How does a small protein grip a surface where greasy side chains sit among charged ones? It has to cover the former without stranding the latter, which give up water reluctantly. That was the problem posed by this site on a bacterial corrinoid adenosyltransferase. The structures and effects that follow came from computation, so they are plausible predictions that no experiment has checked.

The target sequence was: MNSDKVKKGLVIVYTGEGKGKTSAALGGVLRAFGHGFKIKVFHFIKKDSGSGEQKVLRQLGIEVETLGKGFTWNSENIEDDIRLARNGWTKAANDILSGDYDLIVLDELNYVLDYAFLDSEMIIETLRKKPQNLHVIITGRGAPDNLVEFADLVTEMKMVKHPYHSMGLKAQKGVEY

The starting binder, with two helices in 72 residues, was: PTLAEVRMYMRMFRELVKRFQRVAARSPEEMPEEEKQAELEKLRQEVKGMGRFTRKQYEEWLASEGGGRAAQ

Folding the sequences together gives this model.
């Protein structure tokens, strides 16, 4: 039995309109992986499987699950969009409550909440029941006020200057994907 | 559009989605099935239209003031 005190798993939110939210979450994944943590990453928006970070996560054998169709949720059938979001959340909630993980990342969950496909109080209800040692990182623009109030650490990424705005540059390999 | 305008459009979209879900949850005692399906179809079309419009406005804001988001 570990004689050290039980550590408090944090609920961490990265939000705001600026770049860096996903990179901050992946920094947490890297650190946790280096300490032998069991990690799972859920993407609530479809991710390009060819991106640099997806290649690394795959190479490291970190569990990754893509739950949504991507940021461009197809509003052609709102029932399917809502069902997909709810089914994806059920999978994430089961893993959160399982006790099997030290860190779970809910990447882009805030977009799904911002679209009202999921209720943020339902998310918080699950997080209240999580194992005390589990860290949870939630990313995306537009974090709801009640989630911000509930979380232990909240960072808002403010867009101060962007090369597209100042220079007209497109997203660049190795920096933004 | 301005960021404030984009946020306003997103709020309108959220209200449509919430309204759709409230109608979908009504029991047969609260709303006859034929009436419910007609209302859901109207709301589905409104959600589709507002969703497309809101996404376009967000992308235009991102390209102008919010910093570009380039597709690869």

Each variant was made from the best design up to that point, the template, and compared with it. All mutations were in the binder.

The first variant changed Y to R at position 58, in the second helix, where the tyrosine lay against target R141. Predicted binding was reduced, and the binder could not be placed reliably. Trading a ring for a positive charge beside an arginine may have been unfavorable in this setting.

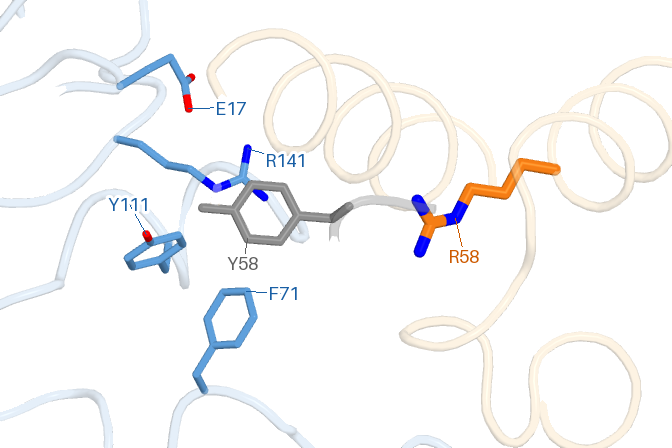
Y (gray) to R (orange) at position 58, overlaid on the template's pose, with target E17, F71, Y111 and R141 in blue. Throughout, dashed lines are the polar contacts of just the one model drawn; the text counts only contacts that most of the models share.

Next came R to Q at position 14, in the first helix, with Y to F at position 58, beside target R141. The binder's arginine had touched target D114, Y115 and A116, forming a salt bridge with D114. The pair reduced predicted binding and left the pose uncertain. Losing the bridge was a plausible cause, though the missing hydroxyl could also have mattered.

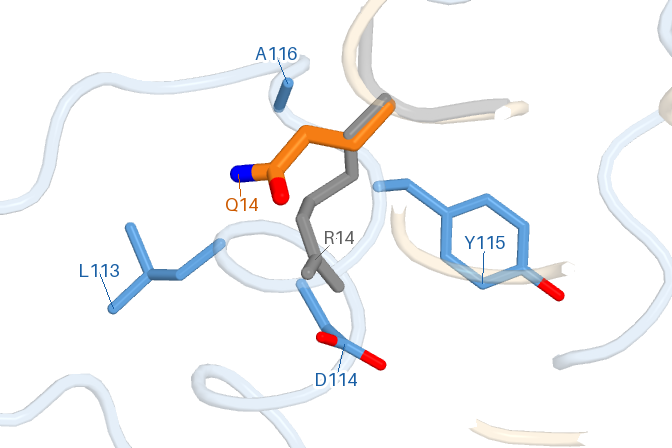
R to Q at position 14, overlaid on the template's pose, near target D114, Y115 and A116.

R to I at position 44 replaced a second-helix residue that formed a salt bridge with target E79. Predicted binding was reduced. No dependable pose emerged, perhaps because isoleucine offered that carboxylate no partner.

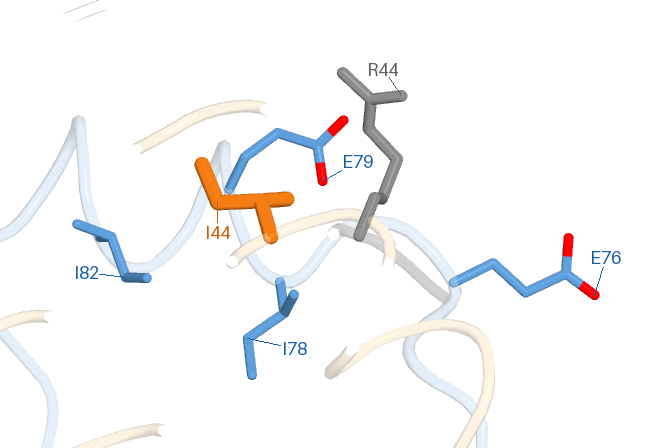
R to I at position 44, with target E76, I78, E79 and I82.

Along the same helix, R to A at position 55 shortened a side chain that only grazed target W73. Predicted binding was essentially unchanged, and the template stayed. Both the alanine and binder F13 now rested on W73, while binder K48 lost its packing against target E76, so gains and losses may have cancelled.

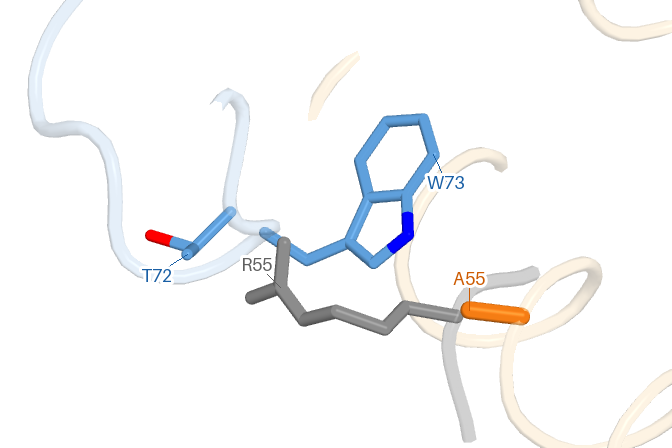
R to A at position 55, beside target T72 and W73.

Another variant combined V to I at position 47, which sat against target I78, with R to H at position 55, at the edge of target W73. Predicted binding improved, and this became the template. The isoleucine kept the I78 contact, although binder V17 lost its own, and the histidine settled against W73. A compact ring may have suited the tryptophan better than a flexible arginine, but neither mutation was tested alone.

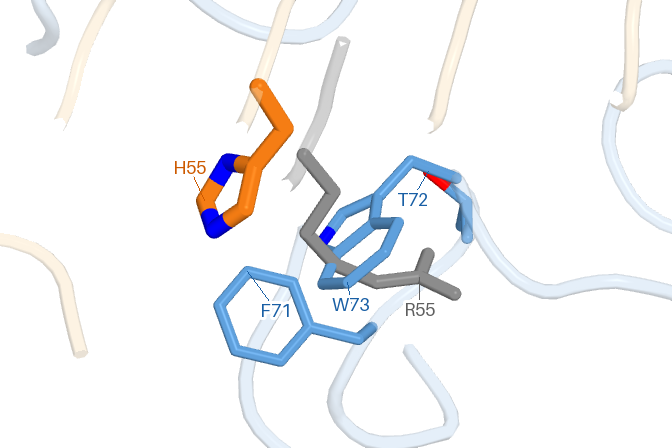
R to H at position 55, with target F71, T72 and W73.

R to Y at position 44 put an aromatic ring in place of the salt-bridge partner of target E79. Predicted binding was greatly reduced, with no trustworthy placement of the binder. Since isoleucine had also fared poorly, the positive charge probably mattered here.

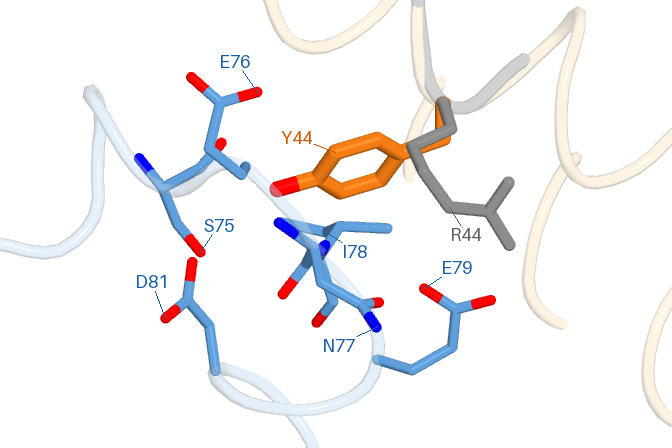
R to Y at position 44, overlaid on the template's pose, near target E76, I78, E79 and D81.

In the binder's tail, G to A at position 67 added a methyl group where glycine brushed target M159. This left predicted binding about the same and was not kept. The alanine found no lasting partner, and although binder E65 now met M159, that apparently added little.

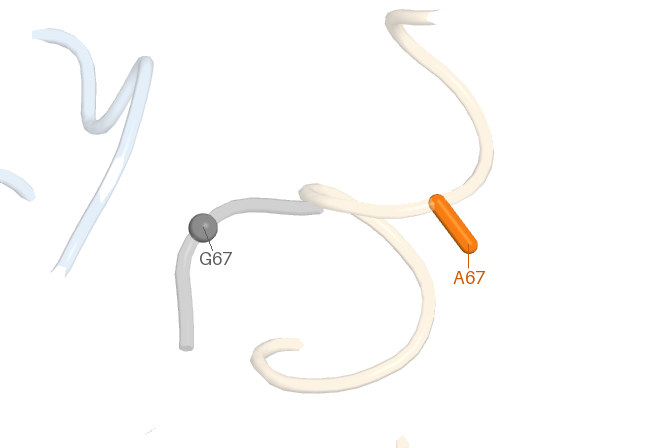
G to A at position 67, with the earlier binder overlaid on the new pose and no target residue close enough to draw.

Then came K to R at position 18, which touched target A116, and E to D at position 59, which had no stable contact. With these, predicted binding improved, and both were carried forward. The arginine still touched A116 and the aspartate remained unengaged, so the contacts did not explain the gain.

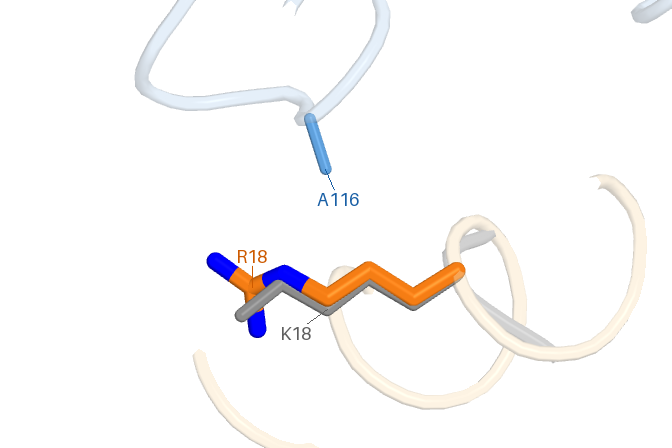
K to R at position 18, beside target A116.

L to Y at position 62 altered a residue late in the second helix that leaned on target M159. Predicted binding barely moved, so leucine stayed. The tyrosine also leaned on M159, and the backbone of binder S64 gained a hydrogen bond to target H165. Either side chain seemed able to cover the methionine.

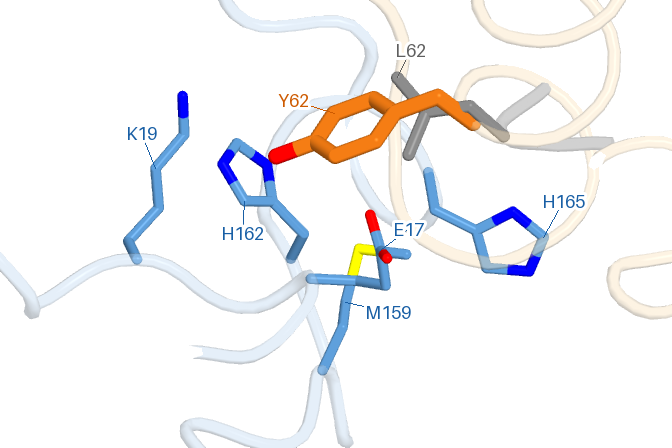
L to Y at position 62, with target E17, M159, H162 and H165.

The next variant joined Y to R at position 58, L to Y at position 62, E to V at position 65 and A to S at position 71. In the template, Y58 hydrogen-bonded to target E17 and R141, L62 touched target M159, E65 skimmed target H165, and A71 had no steady partner. Predicted binding improved, and all four entered the template.

Binder R58 now formed a salt bridge with target D114, despite lying against the like-charged R141. Binder Y62 took over the hydrogen bonds to E17 and R141, V65 joined it on M159, and S71 stayed free. Recall that the arginine alone had hurt the starting design, and the tyrosine alone had been neutral. Perhaps the new tyrosine made arginine affordable by inheriting the old one's job, although the other two mutations may have contributed.

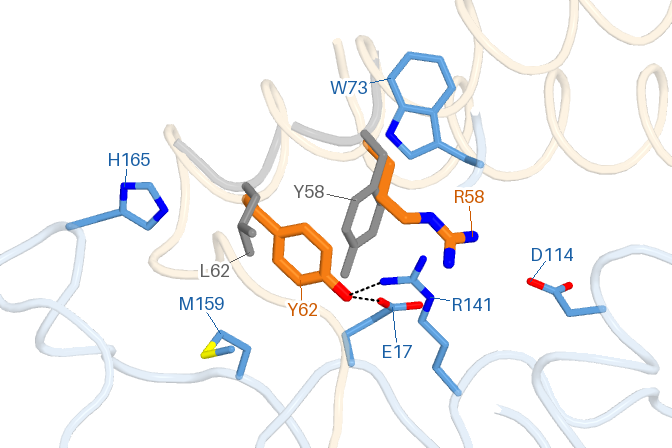
L to Y at position 62 and Y to R at position 58, with target E17, D114, R141 and M159.

P to S at position 32 changed a residue between the helices with no persistent target contact. The result was improved predicted binding and a new template. The serine made no steady contact either, but binder R52 now reached target S75, and binder Y62 packed against target R141. A more flexible loop might have let the helices settle differently.

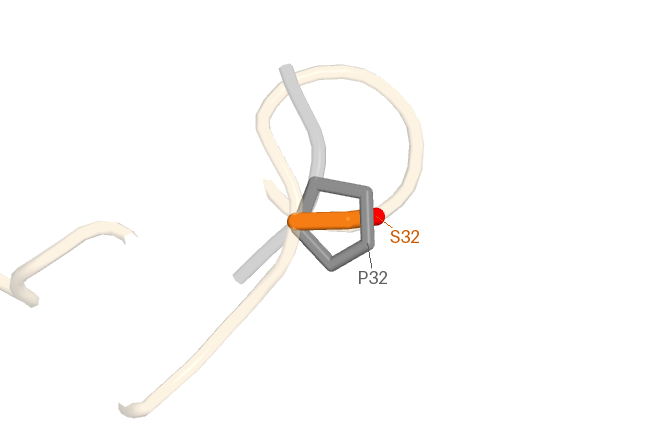
P to S at position 32, with no target residue close enough to draw.

Four mutations followed together: L to M at position 3, F to Q at position 13, R to I at position 44 and H to M at position 55. On the target, the leucine had grazed E17, both rings had covered W73 and Y115, the histidine had hydrogen-bonded to Y115, and the arginine had paired with E79. Predicted binding was sharply reduced, and no clear pose remained. Removing aromatic packing and a salt bridge together was probably too costly.

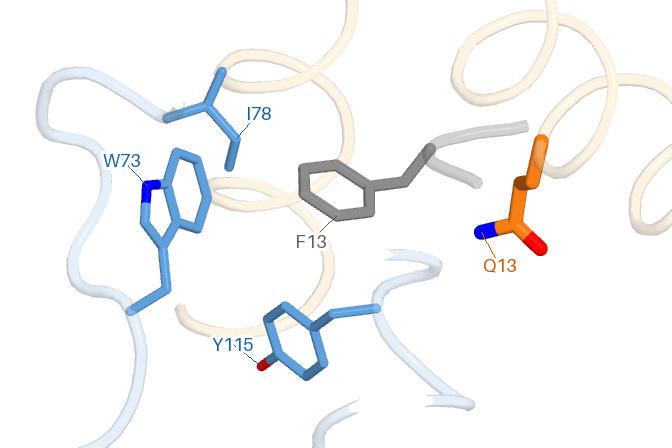
F to Q at position 13, overlaid on the template's pose, with target W73, I78 and Y115.

In the first helix, M to H at position 10 accompanied F to Y at position 20. The methionine had lain on target D114 and Y115, the phenylalanine on target I78, E79 and I82. A large reduction in predicted binding followed. Both replacements kept those neighbors, the histidine added hydrogen bonds to D114, and salt bridges appeared elsewhere. However, binder F13 left target W73, and binder K48 and R52 left target S75. The new polar contacts may not have repaid the lost packing and the cost of shedding water.

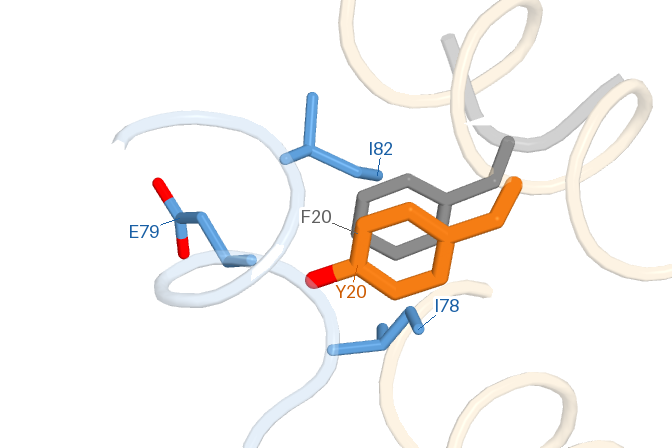
F to Y at position 20, against target I78, E79 and I82.

L to I at position 3, at the fringe of target E17, was paired with Q to R at position 21. That glutamine had touched target I82 and hydrogen-bonded to target R86 and the A116 backbone. Predicted binding was strongly reduced. The isoleucine still grazed E17, while the arginine kept I82 and A116 and reached target L118, but brought positive charge beside R86. Repulsion was a likely contributor, along with the same packing losses at target W73 and S75.

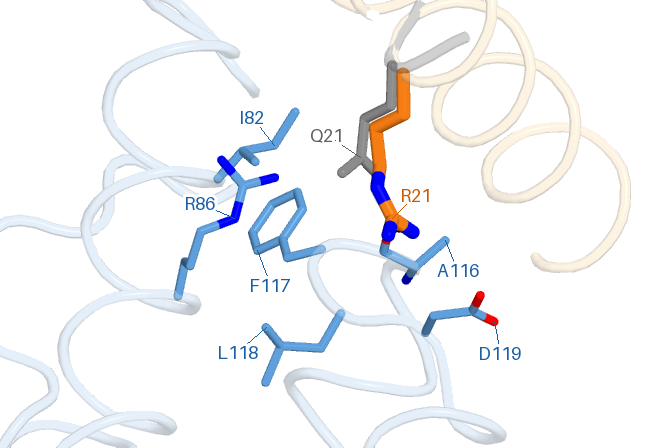
Q to R at position 21, with target I82, R86, A116 and L118.

Another variant made I to V at position 47, H to R at position 55, V to E at position 65 and G to A at position 66. On the target, the isoleucine had contacted W73 and I78, the histidine W73 and Y115, and the valine M159, while the glycine skimmed the stretch around K161. These mutations greatly reduced predicted binding and left the binder's placement unresolved. Three restored starting residues, probably giving up useful packing, and alanine may have constrained the tail.

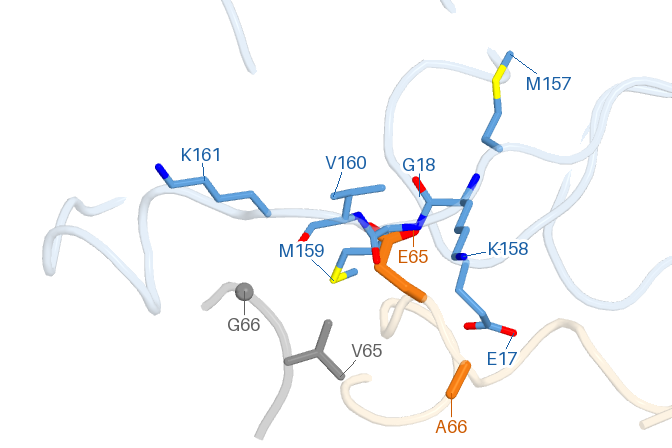
V to E at position 65 and G to A at position 66, overlaid on the template's pose, near target M159, V160 and K161.

R to L at position 18, Q to E at position 21, I to A at position 47 and V to L at position 65 came as a set. Their target partners had been, respectively, A116; I82, R86 and A116; W73 and I78; and M159. Predicted binding was reduced by a wide margin. The binder adopted a different pose, with the alanine on target L60, the glutamate just reaching target G52, and neither leucine engaged. Disturbing several anchors at once may have dislodged it.

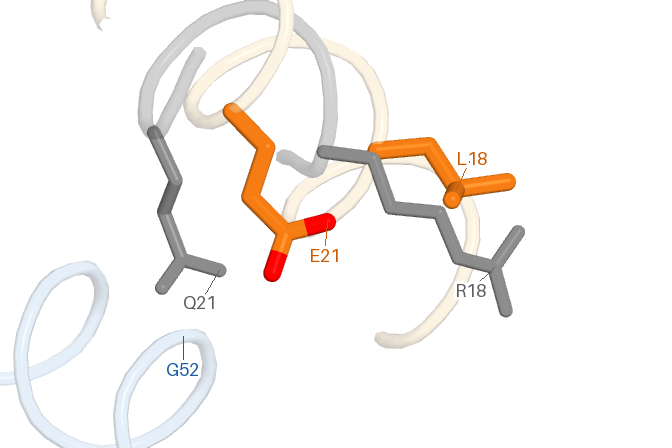
Q to E at position 21 and R to L at position 18, with the earlier binder overlaid on the new pose near target G52.

R to Q at position 58 and Y to G at position 62 changed residues that together engaged target E17, D114, Y115, R141, M159 and H165. Predicted binding was much reduced. The glutamine retained only a hydrogen bond to Y115, and the glycine held nothing steadily, suggesting that the lost network had been important.

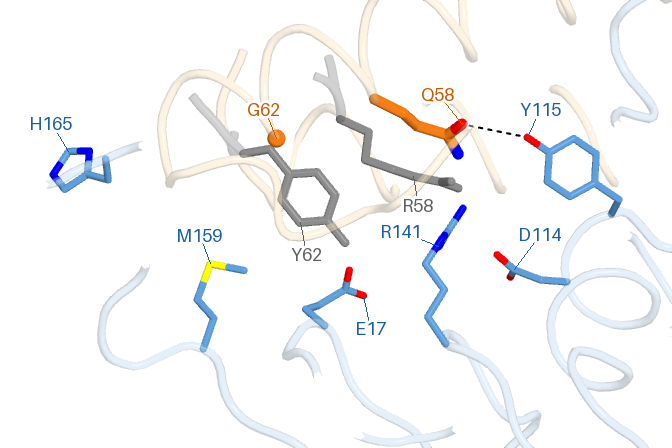
R to Q at position 58 and Y to G at position 62, with target E17, D114, Y115, R141 and M159.

The best design overall was the template completed by P to S at position 32. It also carried R18, I47, H55, R58, D59, Y62, V65 and S71. Its modelled interface was confident, and predicted binding was greatly improved over the start.

Its sequence was: PTLAEVRMYMRMFRELVRRFQRVAARSPEEMSEEEKQAELEKLRQEIKGMGRFTHKQRDEWYASVGGGRASQ

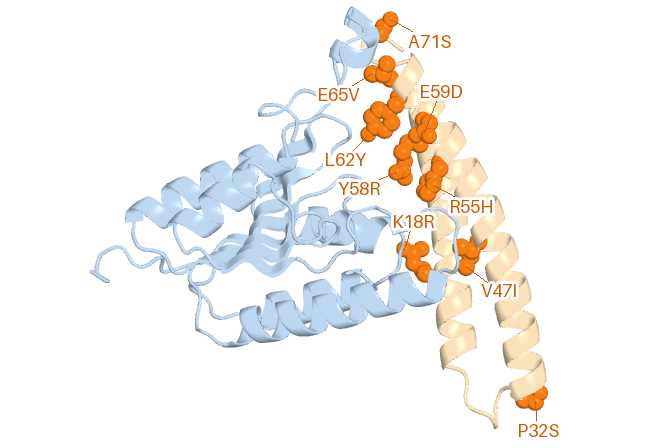
The final complex, with the target pale blue, the binder pale orange and side chains that differ from the start as orange spheres.

So what did this target want? The predictions favored nonpolar and ring-shaped side chains at binder M10, F13, F20, I47 and H55, covering target W73, I78, I82 and Y115, with binder V65 on target M159. Around that patch they favored matched polar partners: binder R14 and R58 for target D114, binder R44 for target E79, and a neutral hydrogen-bonding Q21 for target R86. Binder R58 was favored only in company that included Y62, which bonded to target E17 and R141.

The predictions argued against removing the charge at position 44. Less directly, since those mutations came in groups, they also argued against making the hydrophobic face more polar, placing a positive charge beside target R86, or stripping down the side chains at binder positions 47, 58 and 62.